Fitting an antibody to a Mycolicibacterium DNA polymerase

The surface this antibody covered was mostly beta sheet, on a DNA-directed DNA polymerase from Mycolicibacterium. It offered small and nonpolar side chains bordered by arginines and a lysine, with an exposed strand edge and a pair of aromatic residues alongside. All the structures and binding outcomes here were computed predictions, and none was measured in an experiment.

The target sequence: MLAKGGGDSEVSSEPWIPRSRSHVVTFAQDLTERAEMDDAIRQLTRQTLDEVVEQGRIVTRVAVTVRTSTFYTRTKIRKLGSPSTDAGLITETALAVFDQFELDRPIRLLGVRLELSMDDVPSAEPVTTHQ

The starting antibody Fv: VH: EVQLQQSGPELVKPGASVKISCKASGYTFTDTDMNWMKQSPEKSLEWIGEINPGTGDTTDNQKFKAKATLTVDKSSSTAYMQLKSLTSEDSAVYYCARRQGDYWGQGTSVTVSS VL: DIVLTQSPASLAVSLGQRATISCRASESFGEDEDNNIQWYQQKPGQPPKVLIYADVFLESGVPARFSGSGSGTDFSLNIHPVEEDDIAMYFCQQADDGGITFGGGTKLEIK

Computed backbone of the complex, before any changes:
Amino acid sequence: MLAKGGGDSEVSSEPWIPRSRSHVVTFAQDLTERAEMDDAIRQLTRQTLDEVVEQGRIVTRVAVTVRTSTFYTRTKIRKLGSPSTDAGLITETALAVFDQFELDRPIRLLGVRLELSMDDVPSAEPVTTHQ
Amino acid sequence: EVQLQQSGPELVKPGASVKISCKASGYTFTDTDMNWMKQSPEKSLEWIGEINPGTGDTTDNQKFKAKATLTVDKSSSTAYMQLKSLTSEDSAVYYCARRQGDYWGQGTSVTVSS
Amino acid sequence: DIVLTQSPASLAVSLGQRATISCRASESFGEDEDNNIQWYQQKPGQPPKVLIYADVFLESGVPARFSGSGSGTDFSLNIHPVEEDDIAMYFCQQADDGGITFGGGTKLEIK
């Protein structure tokens, strides 16, 4: 990244480029039914993916976070075979990651995080620093 | 509301022992682990160990294994940490923290002076 | 054992600017498990307070100007815009079966 002149330029700061997008829900009542958990994962994944696509980004890894009623928190993650924005593939992957959890308690929180390819990131404008 | 109430400050001489208490309320004491942390005067944080309040089992940081002993009293929902053979390097603020640090006690200052 | 290397040790930022604090883990947990990085704020005379859990998620009541990011071994805490109330020490933390590890801390000041 290069700083540019013209009232621009200097620069000790790098442009901030998001490495992931995520959403989380905390349930007013802890979930015990798998179908409700799966529906939450689908909704979180869709919501997160819509933001990724809107920003022209591409998904490389899918992470699911679970917090139990006793506040035990774990995150599991899976790399896609290739970077993708395919909603079906990414949702299937999120559900497959969720399947790896051994759930023995009610669920307080579910989260989905989509990690993004850094190879295709559009250039950010440099930050101008005044001295 | 979760609360972890620690015992008050300690001023002790080298070679002595101190026992810090951490009384838990606002959750079921035996449902999750209790951890203990040391914060030096220069603010660095170190994990001392954890205790399962239901079983009394501990997992200790090797660095503190000879220094600290963790126990619980289930009937009073209180965790304890005993520090022995104190030296000036043990002067610090000590915290109890629920689980992996989602809630912390207020801290107990220990000052070891000759 | 995982070592967390936090940088910078001290950071001075003008009000309204962006502060970025790095936390690097010496190794990842493996292919199908993530480092569960937490971020803490500690104001003078107070215990640490959780800001971010599971790498990226805001703790309840934490302002949206705080955000976490990262994956693998490289994680960051971002504060934008920086406000006067943000003067504090900041720590990253992770936990595994071997215990809990902290970064060395970052002091945030307003210049």

Numbering runs sequentially along each chain and follows no antibody scheme. Binder residues are marked heavy or light, and the others belong to the target.

At the start, the light chain made most of the contacts. Light F57 lay across S22, V24, T65 and G111, while light Y53 rested against R67 and L109. Light E33 formed a salt bridge with K76, and light D34 and light D55 both paired with R113. From the heavy chain, heavy R99 leaned on Y72. This design was the first template, meaning the best design so far, on which a round's edits were made.

1. The heavy Q100E + light F29P + light E33D variant was predicted to bind the target more tightly than the template. In CDR-L1, light D33 kept the salt bridge to K76 with a shorter side chain. Heavy E100 in CDR-H3 grazed T73, where the glutamine had made no lasting contact, and light position 29 had no steady partner before or after. Extra negative charge may have suited this basic surface, and proline may have stiffened its loop, but no single edit could be credited. All three went into the new template.

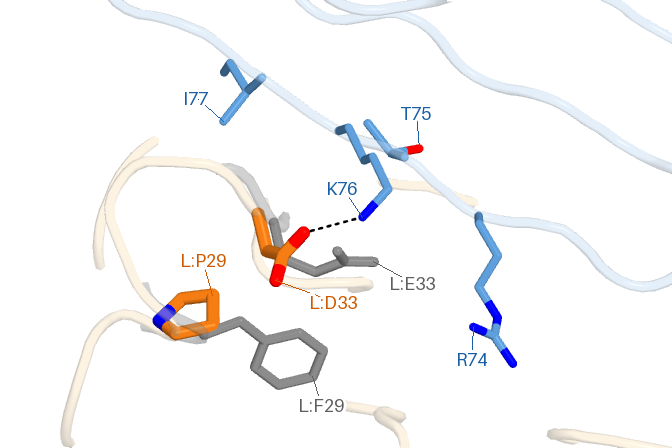
Light E33D and light F29P near R74, T75, K76 and I77, with old side chains in gray, new ones in orange and target residues in blue. Dashes in these pictures mark polar contacts in a single prediction; a bond that most other predictions lack is treated as absent in the text.

2. Against the target, the light D34N + light N36H variant was predicted to perform far worse than the template. Light D34 had lain against T75 and I77 and paired with R113, despite the nearby negative charge of E115. Light N36 had only brushed T73. The variant could not be placed reliably on the target, so its contacts were unknown. Neutral asparagine cannot form that salt bridge, which was a plausible cause, although the bulkier histidine might also have interfered. Both edits were dropped.

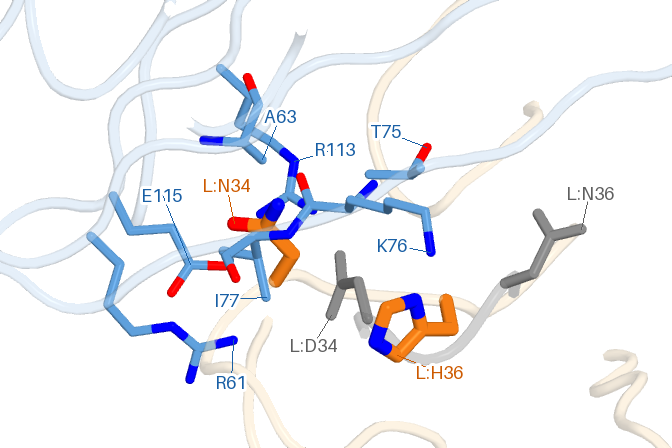
Light D34N and light N36H, overlaid on the template's pose, with target residues including T75, I77, R113 and E115.

3. The binder bearing heavy R98G + heavy E100P underperformed the template by a wide margin in the prediction. Heavy R98 had rested on the ring of F71, and heavy E100 had just reached T73. No dependable binding geometry emerged afterward. Glycine removes a side chain and proline restricts the backbone, so together they may have cost a contact and reshaped CDR-H3. The template stayed as it was.

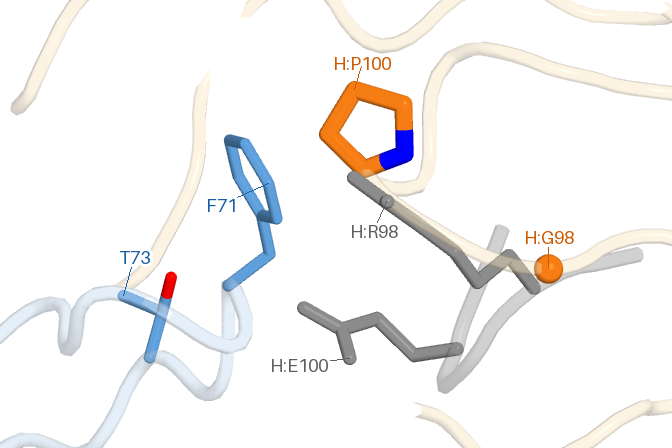
Heavy R98G and heavy E100P, overlaid on the template's pose, beside F71 and T73.

4. The heavy R99G + light D34E variant was expected to bind more tightly than the template. Heavy R99 had touched Y72, but it also held a positive charge close to R74. Glycine gave up both the contact and the repulsion, and neighboring heavy E100 now formed a salt bridge with R74. Heavy T32 also gained a hydrogen bond to the backbone of T70. Light E34 kept the bridge to R113, still near E115, and lost the packing on I77 while gaining a backbone-to-backbone hydrogen bond with T75. Better charge matching, better strand pairing or both could have explained the gain. Both edits were carried forward.

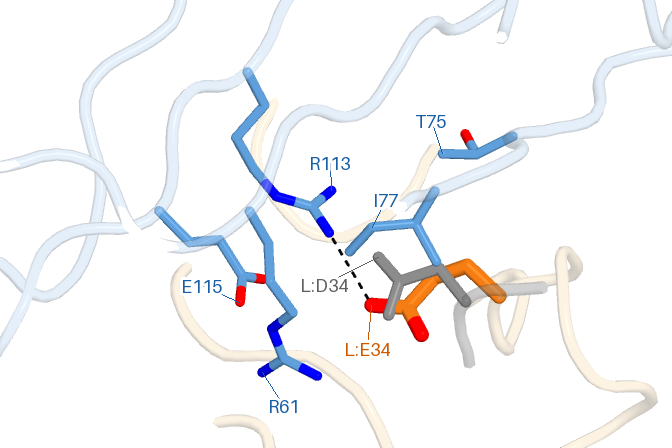
Light D34E among R61, T75, I77, R113 and E115.

5. Against the target, the light Y53Q variant performed far worse than the template in the modelling. This framework tyrosine, just before CDR-L2, had packed against R67 and L109. With glutamine there, the binder's position became uncertain. A flat ring can cover both a leucine and the long side chain of an arginine, and a flexible, polar amide was probably a poor substitute. Because the edit came alone, the loss could be traced to this position, and the tyrosine stayed.

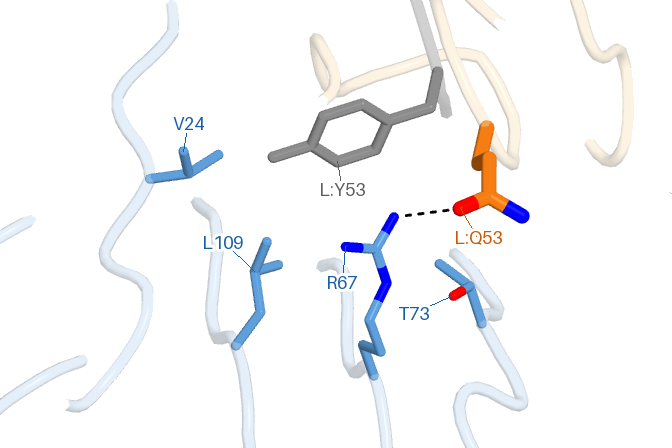
Light Y53Q with V24, R67, T73 and L109.

6. The binder bearing light D96E was predicted to perform much like the template. In CDR-L3, aspartate and glutamate alike made only glancing contact with R74. The charge was unchanged and the extra reach found no new partner, so the result fit a position at the rim of the interface. The edit was not kept.

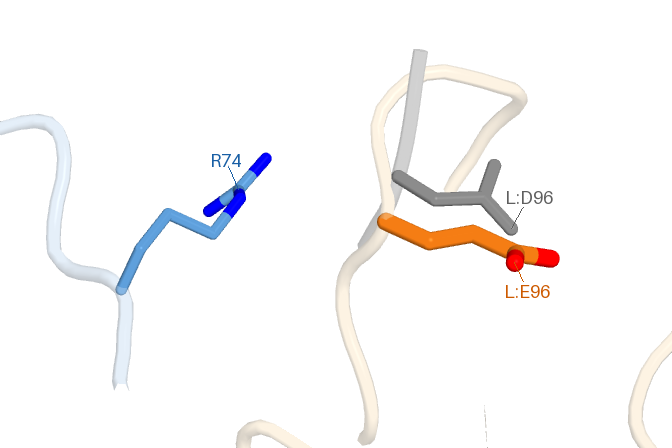
Light D96E beside R74.

7. The heavy D102Y + light Y53K + light D97R variant was predicted to bind far less tightly than the template. Light D97 had made a hydrogen bond to Y72 and a salt bridge to R74, light Y53 had covered R67 and L109, and heavy D102 had skimmed F71. The variant had no trustworthy placement. It put positive charges at two positions that had faced arginines, making repulsion a reasonable suspect. However, replacing the ring of light Y53 had been very costly by itself in round 5, so the blame could not be divided. None of the edits was retained.

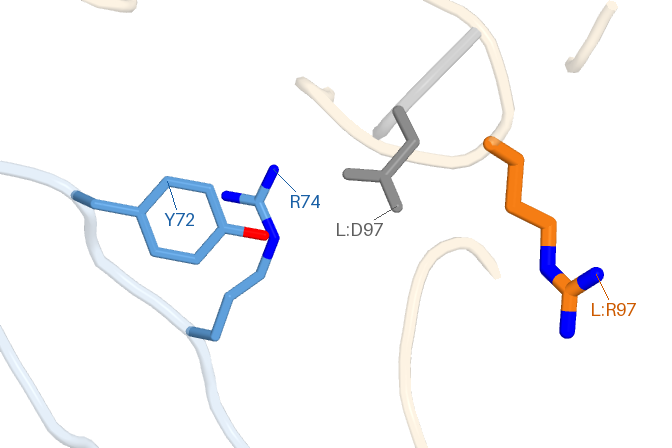
Light D97R, overlaid on the template's pose, with Y72 and R74.

8. Against the target, the heavy D33P variant was computed to perform better than the template. The aspartate in CDR-H1 had lacked a steady partner, whereas proline packed against Y72. Next door, heavy T32 exchanged its hydrogen bond to the T70 backbone for packing against F71. Proline's ring often sits well on aromatic side chains, and this loop apparently gained from offering the aromatic pair a less polar surface. This variant became the template.

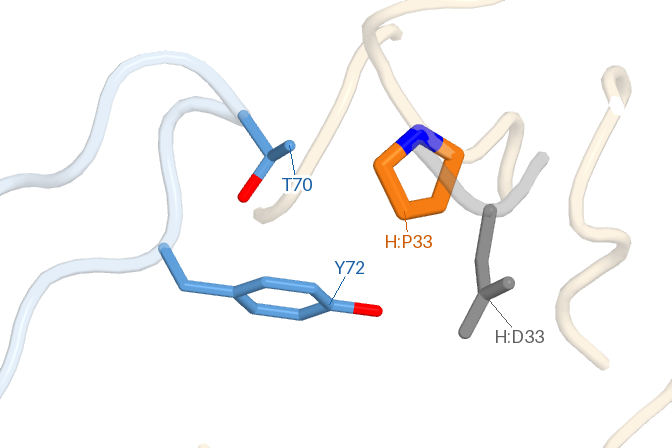
Heavy D33P next to T70 and Y72.

9. The binder bearing heavy D31G + heavy T32I was predicted to underperform the template. Heavy position 31 stayed in faint contact with S69 and T70, while heavy I32 kept F71 and added T70. Elsewhere, heavy D102 settled against F71 and light S71 gained a hydrogen bond to E115. On the other hand, light E34 came close to the like charge of E115, and the backbone of light G70 lost its hydrogen bond to R113. These mixed changes did not clearly explain the decline, and the pair was discarded.

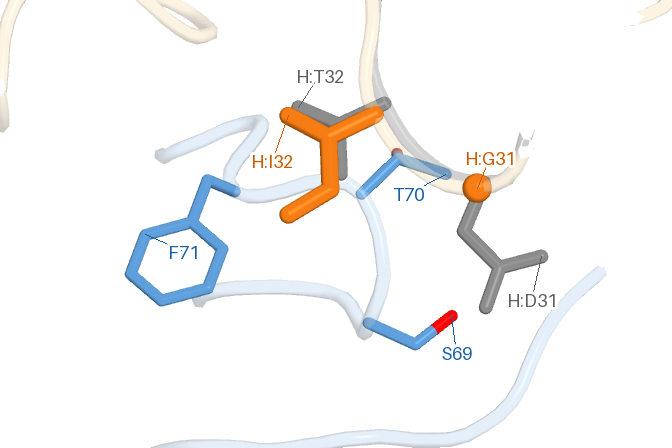
Heavy D31G and heavy T32I alongside S69, T70 and F71.

10. The heavy T32I + heavy N52D variant was expected to bind about as well as the template. Isoleucine lay against F71 as threonine had, and heavy position 52 in CDR-H2 made no consistent contact in either form. Isoleucine thus seemed tolerable in this company, which cautioned against blaming it alone for round 9. The template was unchanged.

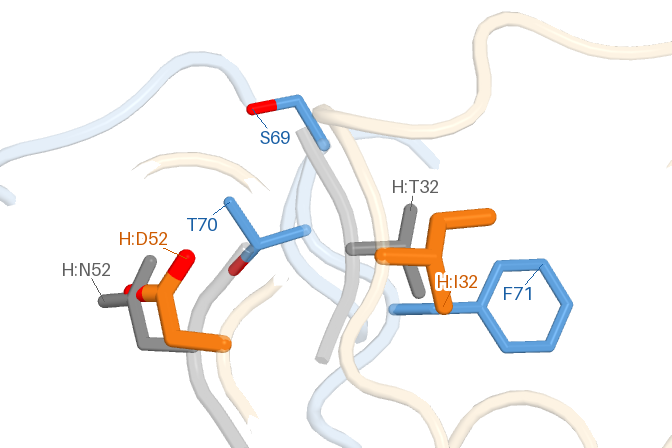
Heavy T32I and heavy N52D with S69, T70 and F71.

11. Against the target, the light F57L variant was predicted to perform worse than the template. The phenylalanine in CDR-L2 had spanned S22, H23, V24, T65 and G111, but leucine reached only V24 and T65. Light E34 picked up I77 while approaching E115, and light S71 bonded to E115. Because G111 has no side chain, it probably left a shallow space on the sheet that a broad ring filled better than a branched chain. The phenylalanine stayed.

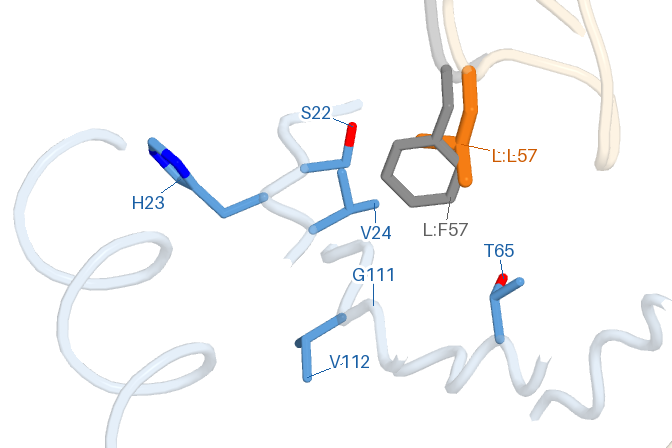
Light F57L over S22, H23, V24, T65, G111 and V112.

12. The binder bearing heavy D31G + light Y53F + light D96E performed about like the template in the prediction. Light F53 preserved the packing against R67 and L109, and the other two positions remained marginal. Heavy E100 and light S71 gained hydrogen bonds, light G70 lost its own, and light E34 moved near E115. Set beside round 5, this suggested that the ring at light position 53 mattered more than its hydroxyl, although the accompanying edits could have masked a cost. Nothing was carried forward.

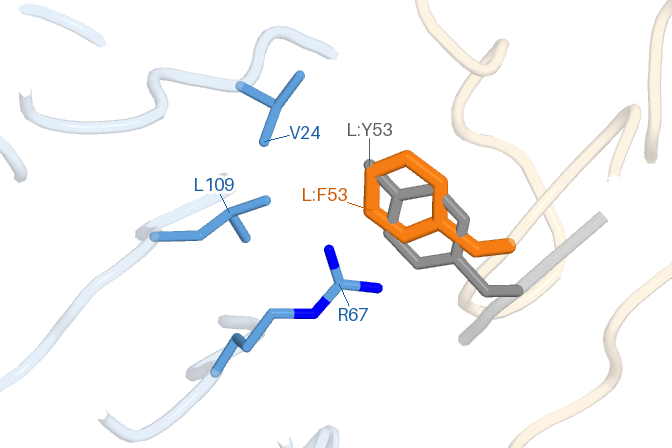
Light Y53F with V24, R67 and L109.

13. The heavy T32I + light D32E + light F57M variant was predicted to bind much less tightly than the template. Light M57 touched only S22 and V24. Light E32 kept its backbone pairing with I77, but traded the hydrogen bond and packing with the target's Q100 for a salt bridge to R78. Heavy I32 contacted T70 and F71, light E34 neared E115, and light G70 again lost its bond to R113. Losing the ring likely contributed, as in round 11, though the larger drop could not be assigned to one edit. The template stood.

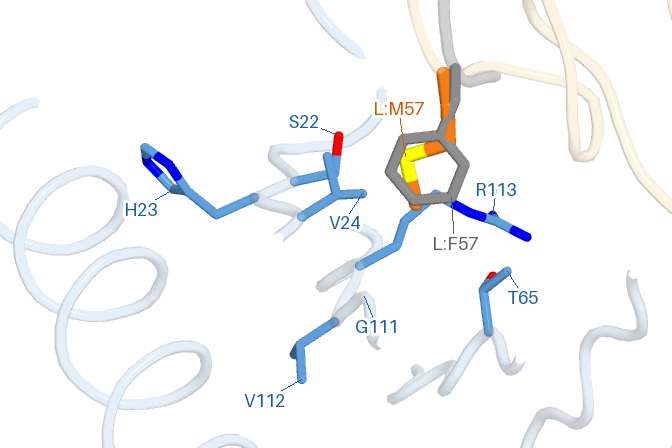
Light F57M with target residues including S22, H23, V24, T65 and G111.

14. Against the target, the heavy T32I + light F57L variant was computed to perform worse than the template. Heavy I32 added T70 to its contact with F71, and light E34 reached I77. Light L57, however, retained only V24, and light G70 let go of R113. The result echoed round 11 and was consistent with poorer coverage of the sheet. Neither edit was kept.

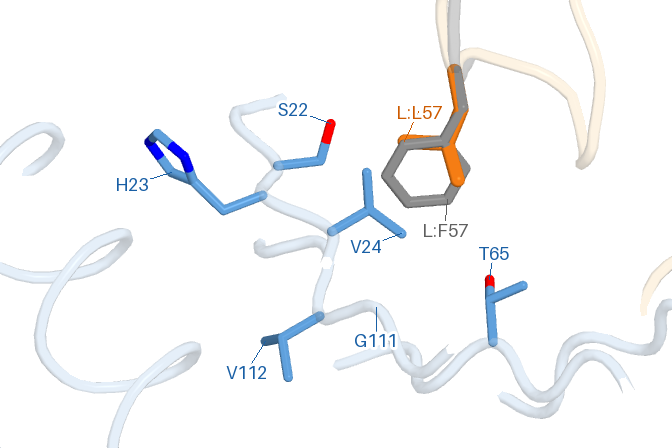
Light F57L facing S22, H23, V24, T65, G111 and V112.

The best design overall came from round 8 and carried heavy D33P + heavy R99G + heavy Q100E + light F29P + light E33D + light D34E. It was predicted to perform far better than the starting antibody, with a confidently modelled interface.

Its sequence: VH: EVQLQQSGPELVKPGASVKISCKASGYTFTDTPMNWMKQSPEKSLEWIGEINPGTGDTTDNQKFKAKATLTVDKSSSTAYMQLKSLTSEDSAVYYCARGEGDYWGQGTSVTVSS VL: DIVLTQSPASLAVSLGQRATISCRASESPGEDDENNIQWYQQKPGQPPKVLIYADVFLESGVPARFSGSGSGTDFSLNIHPVEEDDIAMYFCQQADDGGITFGGGTKLEIK

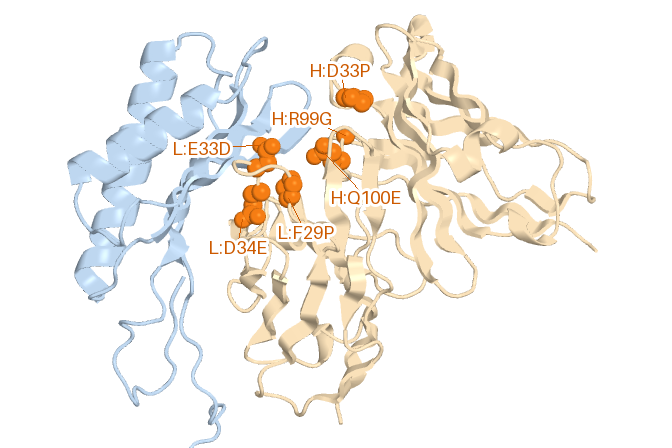
The final complex, with the target in pale blue, the binder in pale orange and side chains that differ from the start as orange spheres.

So what did this target want from a binder? On the sheet, the predictions favored aromatic rings: phenylalanine at light 57, and tyrosine or probably phenylalanine at light 53. Around them, they favored acids facing basic residues, with light D33 at K76, light E34 and light D55 at R113, and heavy E100 and light D97 at R74. The favored design also paired its CDR-L1 backbone with T75 and I77. At F71 and Y72, the predictions favored close packing, supplied by heavy P33 together with heavy T32 and heavy R98. They argued most directly against replacing either light-chain ring with a nonaromatic side chain. Less directly, since those edits came in groups, they argued against neutralizing light 34, stripping heavy 98 of its side chain, or placing positive charge near R74.